Researcher: The surface this nanobody covers is a patch of strands and loops on a Thoeris anti-defense 2-like domain-containing protein from Bacilli. Numbering runs sequentially along each chain, without an antibody scheme.

The target: MTFEEVLPELKKGAKIIRQGWSGYELYVTLVSGQTYDESPVTPYLLIKTSDEGFSSFAPTVCDILADDWQIVEYAK

The starting nanobody: QVKLEESGGGLVQAGRSLRLSCAASEHYFSRLYAGWFRQAPGKERESVAVIDPSGSSTSYADSVKGRFTISRDNAKKTLYLQMNSLKPEDTAVYYCAALVSRDGLVRSWGQGTQVTVSS

The two are predicted to dock like this:
Amino acid sequence: MTFEEVLPELKKGAKIIRQGWSGYELYVTLVSGQTYDESPVTPYLLIKTSDEGFSSFAPTVCDILADDWQIVEYAK
Amino acid sequence: QVKLEESGGGLVQAGRSLRLSCAASEHYFSRLYAGWFRQAPGKERESVAVIDPSGSSTSYADSVKGRFTISRDNAKKTLYLQMNSLKPEDTAVYYCAALVSRDGLVRSWGQGTQVTVSS
Repeated sequence: MTFEEVLPELKKGAKIIRQGWSGYELYVTLVSGQTYDESPVTPYLLIKTSDEGFSSFAPTVCDILADDWQIVEYAK
Repeated sequence: QVKLEESGGGLVQAGRSLRLSCAASEHYFSRLYAGWFRQAPGKERESVAVIDPSGSSTSYADSVKGRFTISRDNAKKTLYLQMNSLKPEDTAVYYCAALVSRDGLVRSWGQGTQVTVSS
């Protein structure tokens, strides 16, 4: 999927990956509706990496133009 | 994308054993969590067993503990499920999965292999 195709689901709280990621990058997700010190915080992206928790995610031009995006879900 | 292919399913009598295998297409499969899942007719797919990348940490569904053993051979990019003391309740399609995390976030599914346990 392209980034354009996964972006609506990402905005709904989906977890997304690049199919080319080789096990260090686990997934990207959007966080919204947060507050700090009673003020709203604007939405932001997080990436989960192996054994390092979450970091901010800023997609590169290559990420935005990629067509190997995939939505990941828990097994059901 | 990691492509996964299961084998070793079939018809087996209750109390007998089967060994499932799953071949992965990509060498980086050895850096991923992996698992076996199953879906019985008319039921939701459920987790059976999960193994970490190194093969040192495993977890099992309560219904299979003591009977099933997950293992992996990273040099061969292969995942295994040894199924002992099979019961009719174990009848399902068994799926190999490459996981993002221990808690069952799935990156890739195999096509499934049928296991049928006759009484």

Modeller: Every structure and outcome here is a computed prediction, untested by experiment. The binder's CDR3 loop lies against the target's K15, I17, L26, Y27 and the stretch from V72 to A75, while CDR1 meets target S22. This design begins as the current lead, on which each candidate is built and against which it is judged.

Researcher: Binder Y28 and R31 both rest against target S22, and R31 also hydrogen-bonds to it. Classify predicted binding with Y28L/R31Q as increased, decreased or unchanged.

Modeller: Essentially unchanged, so neither substitution is kept. Both new residues touch S22, but the hydrogen bonds there disappear, as does one between binder G104 and target A75. New packing against target I17 and Q19 may compensate.

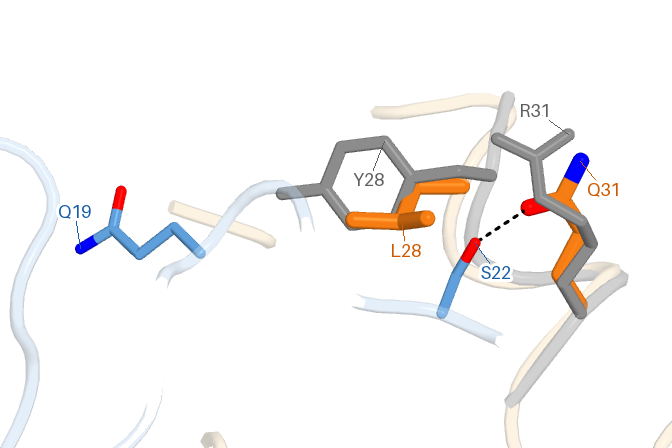
Y28L/R31Q near target Q19 and S22, with the old binder overlaid on the new pose, old side chains gray, new ones orange and target residues blue. In every panel, a dashed line is a polar contact in that particular model; the discussion ignores those that don't recur across predictions.

Researcher: Binder L105, in CDR3, nestles among target K15, Y27, V72, E73 and Y74. Tell me whether L105V affects binding.

Modeller: It seems to: predicted binding weakens greatly. The binder has no reliable placement. Valine is shorter and branches nearer the backbone, so it probably cannot fill this largely nonpolar hollow.

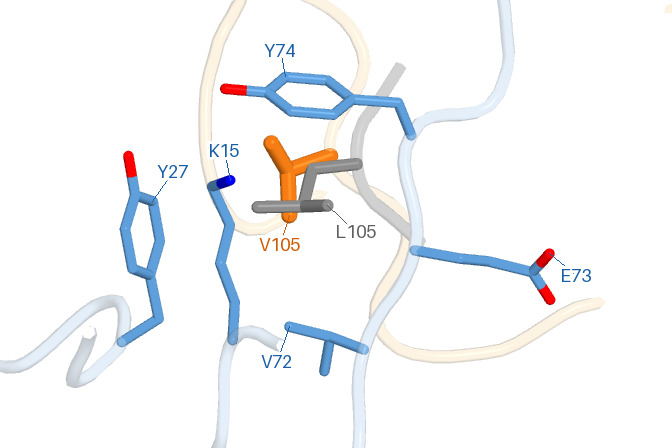
L105V among target K15, Y27, V72, E73 and Y74.

Researcher: In CDR3, R107 lies against target I17, hydrogen-bonds to the target backbone at Q19 and W21, and bonds through its own backbone to target Q70. Is R107D harmful or helpful?

Modeller: Very harmful in the prediction, which leaves the pose uncertain. A short, negative side chain plausibly suits neither nonpolar I17 nor the loop's backbone oxygens.

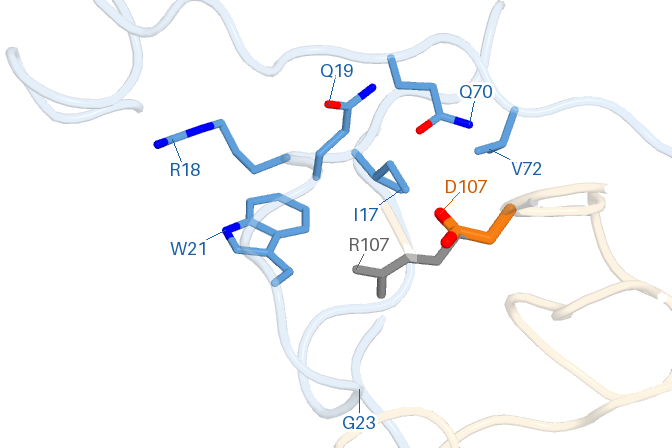
R107D overlaid on the earlier pose, near target I17, Q19, W21 and Q70.

Researcher: Binder G104, in CDR3, makes a backbone-to-backbone hydrogen bond with target A75. Is binding worse or better with G104R?

Modeller: Neither; predicted binding is about the same, and glycine stays. The bond survives, presumably because it needs no particular side chain. Binder Q1 gains contact with target Q19, while binder D103 loses its hydrogen bond to target Y74 and binder V106 its packing against A75.

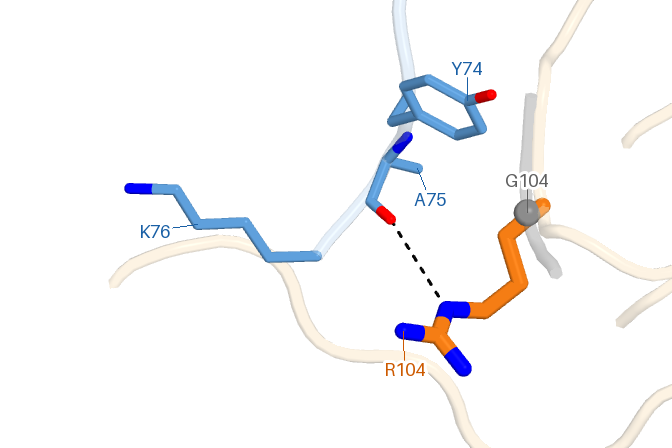
G104R beside target Y74, A75 and K76.

Researcher: Binder R31 hydrogen-bonds to target S22, while V106, in CDR3, pairs backbones with target E73 and touches A75. Does R31T/V106F increase binding, decrease it or leave it unchanged?

Modeller: Predicted binding decreases sharply, with no dependable pose. Phenylalanine might crowd the backbone pairing, or threonine might suit CDR1 poorly, but their effects cannot be separated.

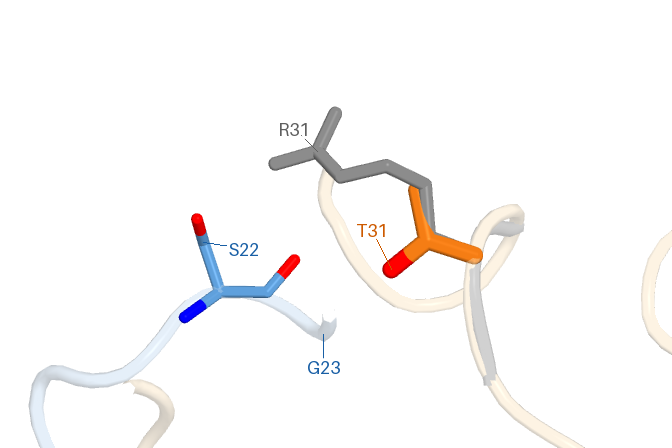
R31T overlaid on the earlier pose, near target S22 and G23.

Researcher: Does G104M, at the glycine bonded to target A75, affect binding?

Modeller: It doesn't appear to in the prediction, so it is not kept. The backbone bond persists, binder Q1 again meets target Q19, and binder D103 loses its hydrogen bond to target Y74. The position apparently accommodates long side chains, charged or nonpolar.

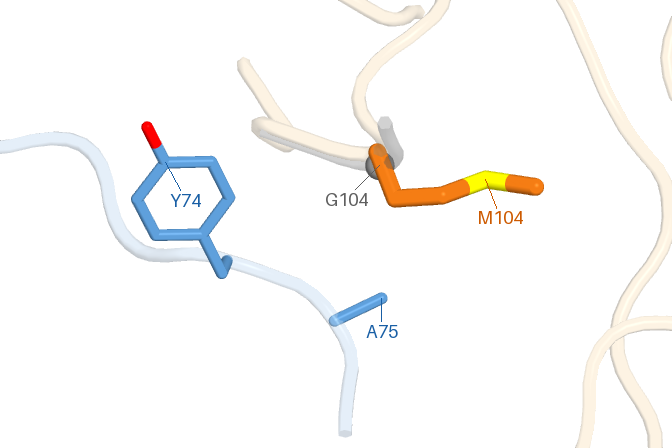
G104M beside target Y74 and A75.

Researcher: L105I changes the leucine lodged among target K15, Y27 and V72 to Y74. Is it harmful or helpful to the complex?

Modeller: Harmful, as modelled, and the binder's position becomes uncertain. Isoleucine matches leucine in size and greasiness but branches early, like valine, which suggests that shape matters here.

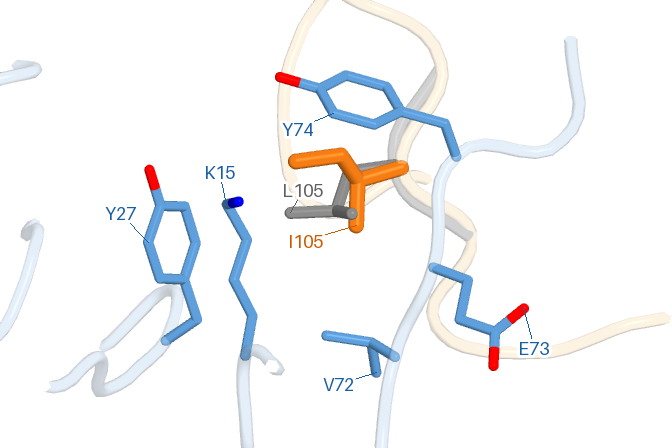
L105I among target K15, Y27, V72, E73 and Y74.

Researcher: Is binding worse or better with R107N, replacing the arginine that reaches the target backbone at Q19 and W21?

Modeller: Much worse, by prediction, with no trustworthy contacts to read. Asparagine is neutral, so aspartate's charge is unlikely to be the whole problem. Both may be too small and polar to cover target I17.

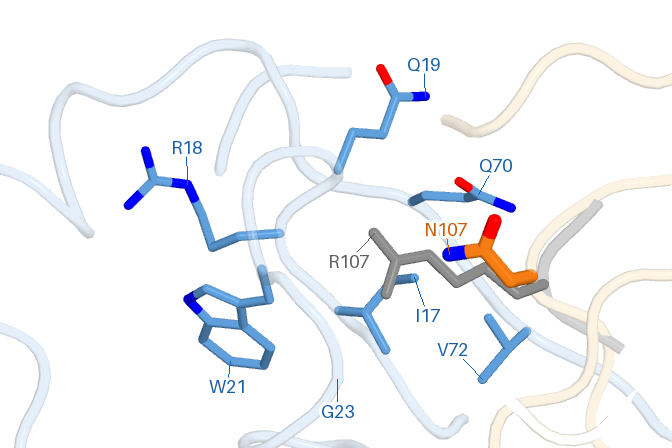
R107N overlaid on the earlier pose, near target I17, Q19, W21 and Q70.

Researcher: Binder V100, in CDR3, sits against target L26 and V72. Classify binding with V100L as increased, decreased or unchanged.

Modeller: Increased in the prediction, making this candidate the current lead. Leucine keeps those contacts and reaches target I17. Fuller coverage of this hydrophobic patch probably outweighs the loss of binder R31's packing against target S22 and binder D103's hydrogen bond to target Y74.

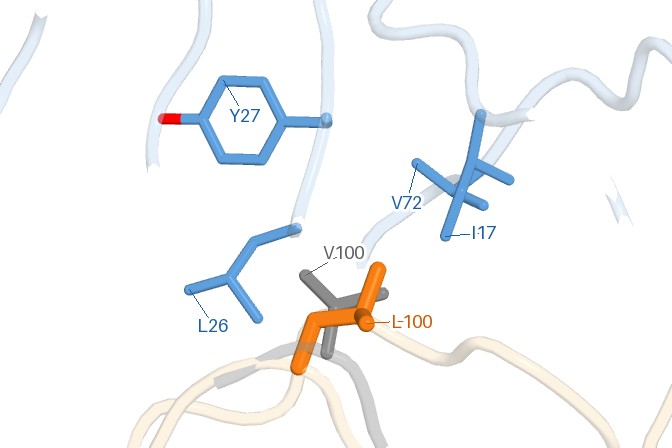
V100L beside target I17, L26, Y27 and V72.

Researcher: With L100 in place, binder R107 still meets target I17, Q19, W21 and Q70. Tell me whether R107H affects binding.

Modeller: It doesn't appear to; predicted binding holds, and arginine stays. Histidine only grazes I17 and Q70 and lacks arginine's hydrogen bonds, so those bonds seem dispensable in this candidate. The contacts do not explain the tolerance.

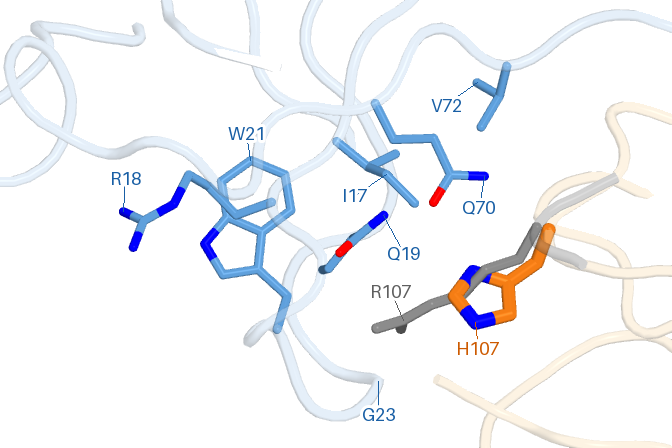
R107H near target I17, Q19, W21 and Q70.

Researcher: In CDR3, D103 leans on target Y74, and R107 bridges target I17 and the neighboring loop. Is D103Y/R107I harmful or helpful?

Modeller: Strongly harmful, according to the prediction, and no convincing pose emerges. Isoleucine offers the loop no polar group, a possible cause, though the bulky tyrosine could also contribute.

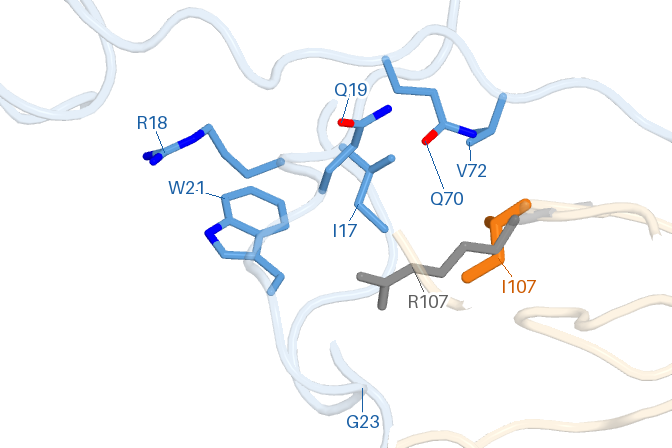
R107I overlaid on the earlier pose, near target I17, Q19, W21 and Q70.

Researcher: Binder Y28, in CDR1, touches target S22. Is binding worse or better with Y28S?

Modeller: Worse, as computed. Serine still touches S22, so the contacts give no clear reason. Since leucine is tolerated here alongside R31Q, a larger side chain may help cover the surface or support CDR1.

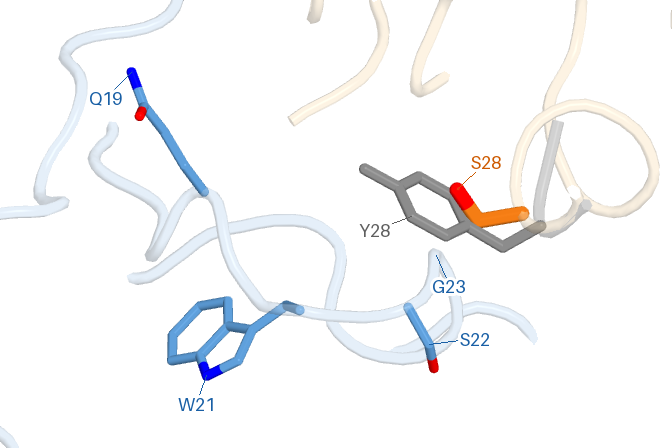
Y28S near target Q19, W21, S22 and G23.

Researcher: Also in CDR1, L32 only brushes target G23. Is binding increased, decreased or unchanged with L32F?

Modeller: Predicted binding is increased, and L32F joins V100L in the current lead. Phenylalanine now settles against G23. Glycine leaves its backbone exposed, which probably gives a flat ring somewhere to lie.

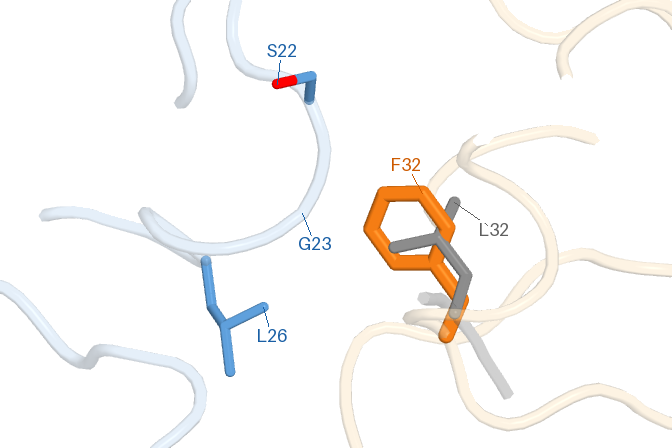
L32F beside target S22, G23 and L26.

Researcher: In CDR3, S101 lightly touches target Y74, and G104 bonds to the backbone of target A75. Tell me whether S101T/G104S affects binding.

Modeller: It seems to: predicted binding improves, and both substitutions enter the current lead. Threonine skims target Y27 as well as Y74, and serine keeps the backbone bond. Extra packing or a less flexible loop could be responsible, but neither substitution can be credited alone.

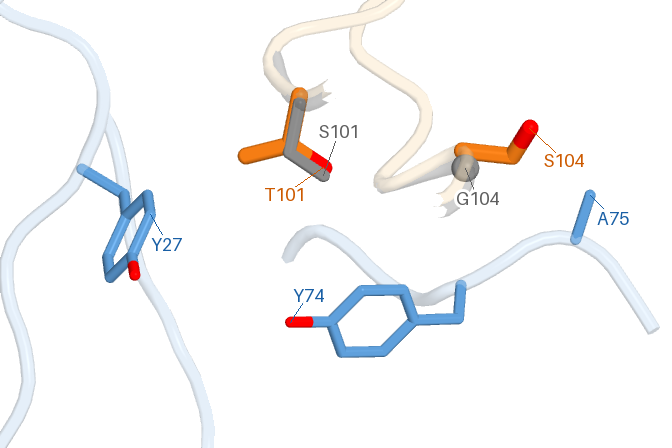
S101T/G104S near target Y27, Y74 and A75.

Researcher: Binder R107 retains its contact with target I17 and its bonds to Q19, W21 and Q70. Is R107L harmful or helpful?

Modeller: Severely harmful in the prediction, with the binder no longer reliably placed. Leucine could in principle cover I17, so hydrophobic bulk alone seems insufficient beside this polar loop.

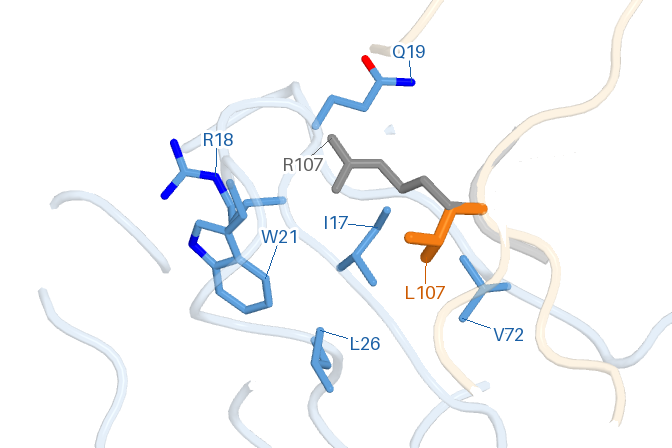
R107L overlaid on the earlier pose, near target I17, Q19, W21 and L26.

Researcher: Is binding worse or better with R107V, at that same arginine between target I17 and the loop?

Modeller: Far worse, as modelled, again without a credible pose. Valine has neither the reach nor the hydrogen-bonding groups of arginine, and both shortcomings may matter.

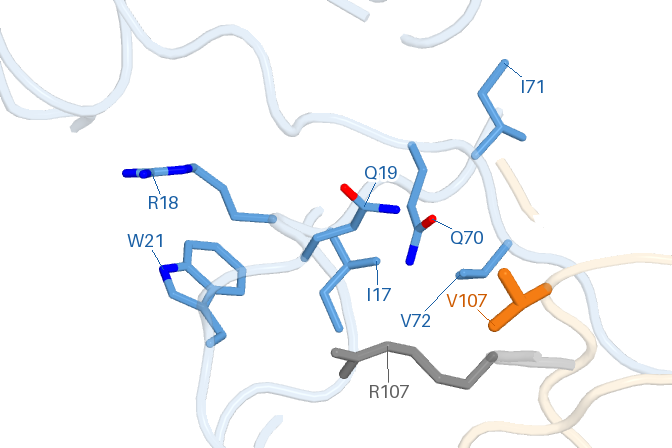
R107V near target I17, Q19, W21 and Q70.

Researcher: Binder L100 now rests on target L26 and V72, while R107 holds the target loop at Q19 and W21. Classify binding with L100H/R107K as increased, decreased or unchanged.

Modeller: Greatly decreased in the prediction, and the pose is unresolved. Histidine brings polarity to a hydrophobic patch, and lysine keeps arginine's charge without its flat, hydrogen-bonding head. Either or both could account for the loss.

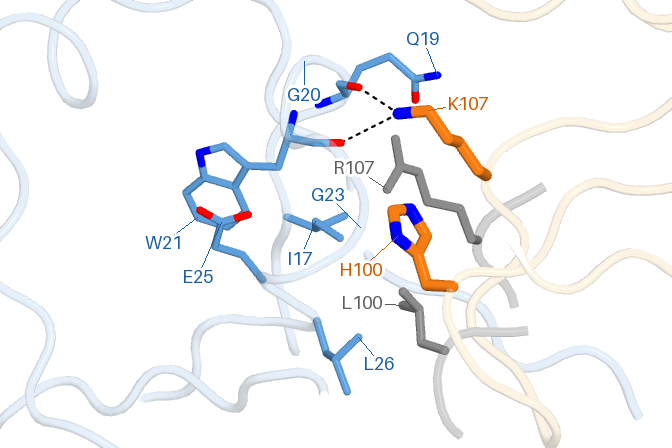
L100H/R107K near target I17, Q19, W21 and L26.

Researcher: Binder Y28 contacts target S22, and binder L105 fills the hollow by target Y27 and Y74. Does Y28F/L105I affect binding?

Modeller: It seems to: predicted binding weakens drastically, leaving no dependable pose. L105I is unfavorable alone in the starting design, so it probably contributes. The cost of removing the tyrosine's hydroxyl remains unknown.

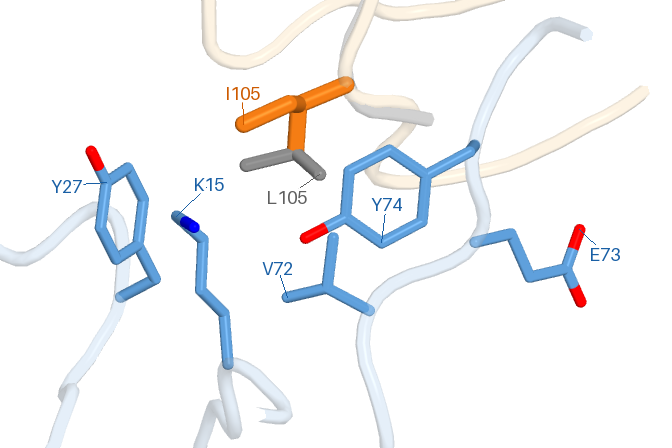
L105I among target K15, Y27, V72, E73 and Y74.

Researcher: Which design comes out best overall?

Modeller: The one carrying L32F/V100L/S101T/G104S. It is predicted to bind far better than the starting nanobody, with moderate confidence in its interface.

Its sequence: QVKLEESGGGLVQAGRSLRLSCAASEHYFSRFYAGWFRQAPGKERESVAVIDPSGSSTSYADSVKGRFTISRDNAKKTLYLQMNSLKPEDTAVYYCAALLTRDSLVRSWGQGTQVTVSS

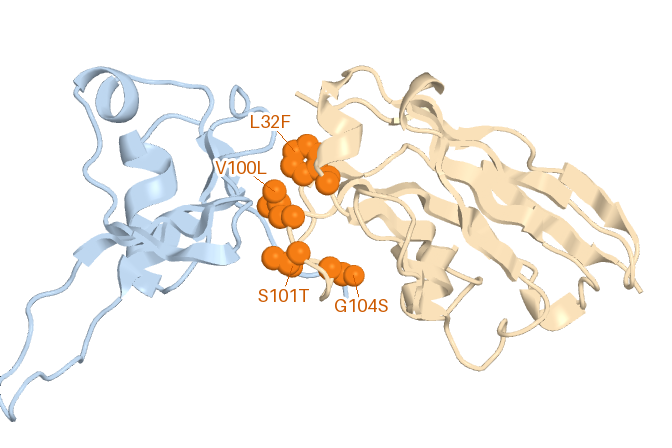
The whole final complex, with the target pale blue, the binder pale orange and the side chains of L32F/V100L/S101T/G104S as orange spheres.

Researcher: What does this target want from a binder?

Modeller: The predictions favor an interface carried by CDR3, with well-fitted hydrophobic side chains: leucine at binder position 105 among target K15, Y27 and V72 to Y74, and leucine at 100 over target L26 and V72. Binder positions 104 and 106 pair backbones with target A75 and E73, while framework F37 and W109 also contact A75. Position 104 accepts varied side chains, with serine favored in combination with T101.

At binder position 107, arginine links target I17 to the loop at Q19 and W21, and histidine is the only tolerated replacement among these candidates. In CDR1, the predictions favor an aromatic ring at 32 against target G23 and a sizeable residue at 28 beside target S22.

They argue against valine or isoleucine at binder position 105, small polar or aliphatic residues at 107, and serine at 28. R31T, V106F, D103Y, L100H, R107K and Y28F appear only in unfavorable pairs, so each warrants caution, although its own effect is unknown.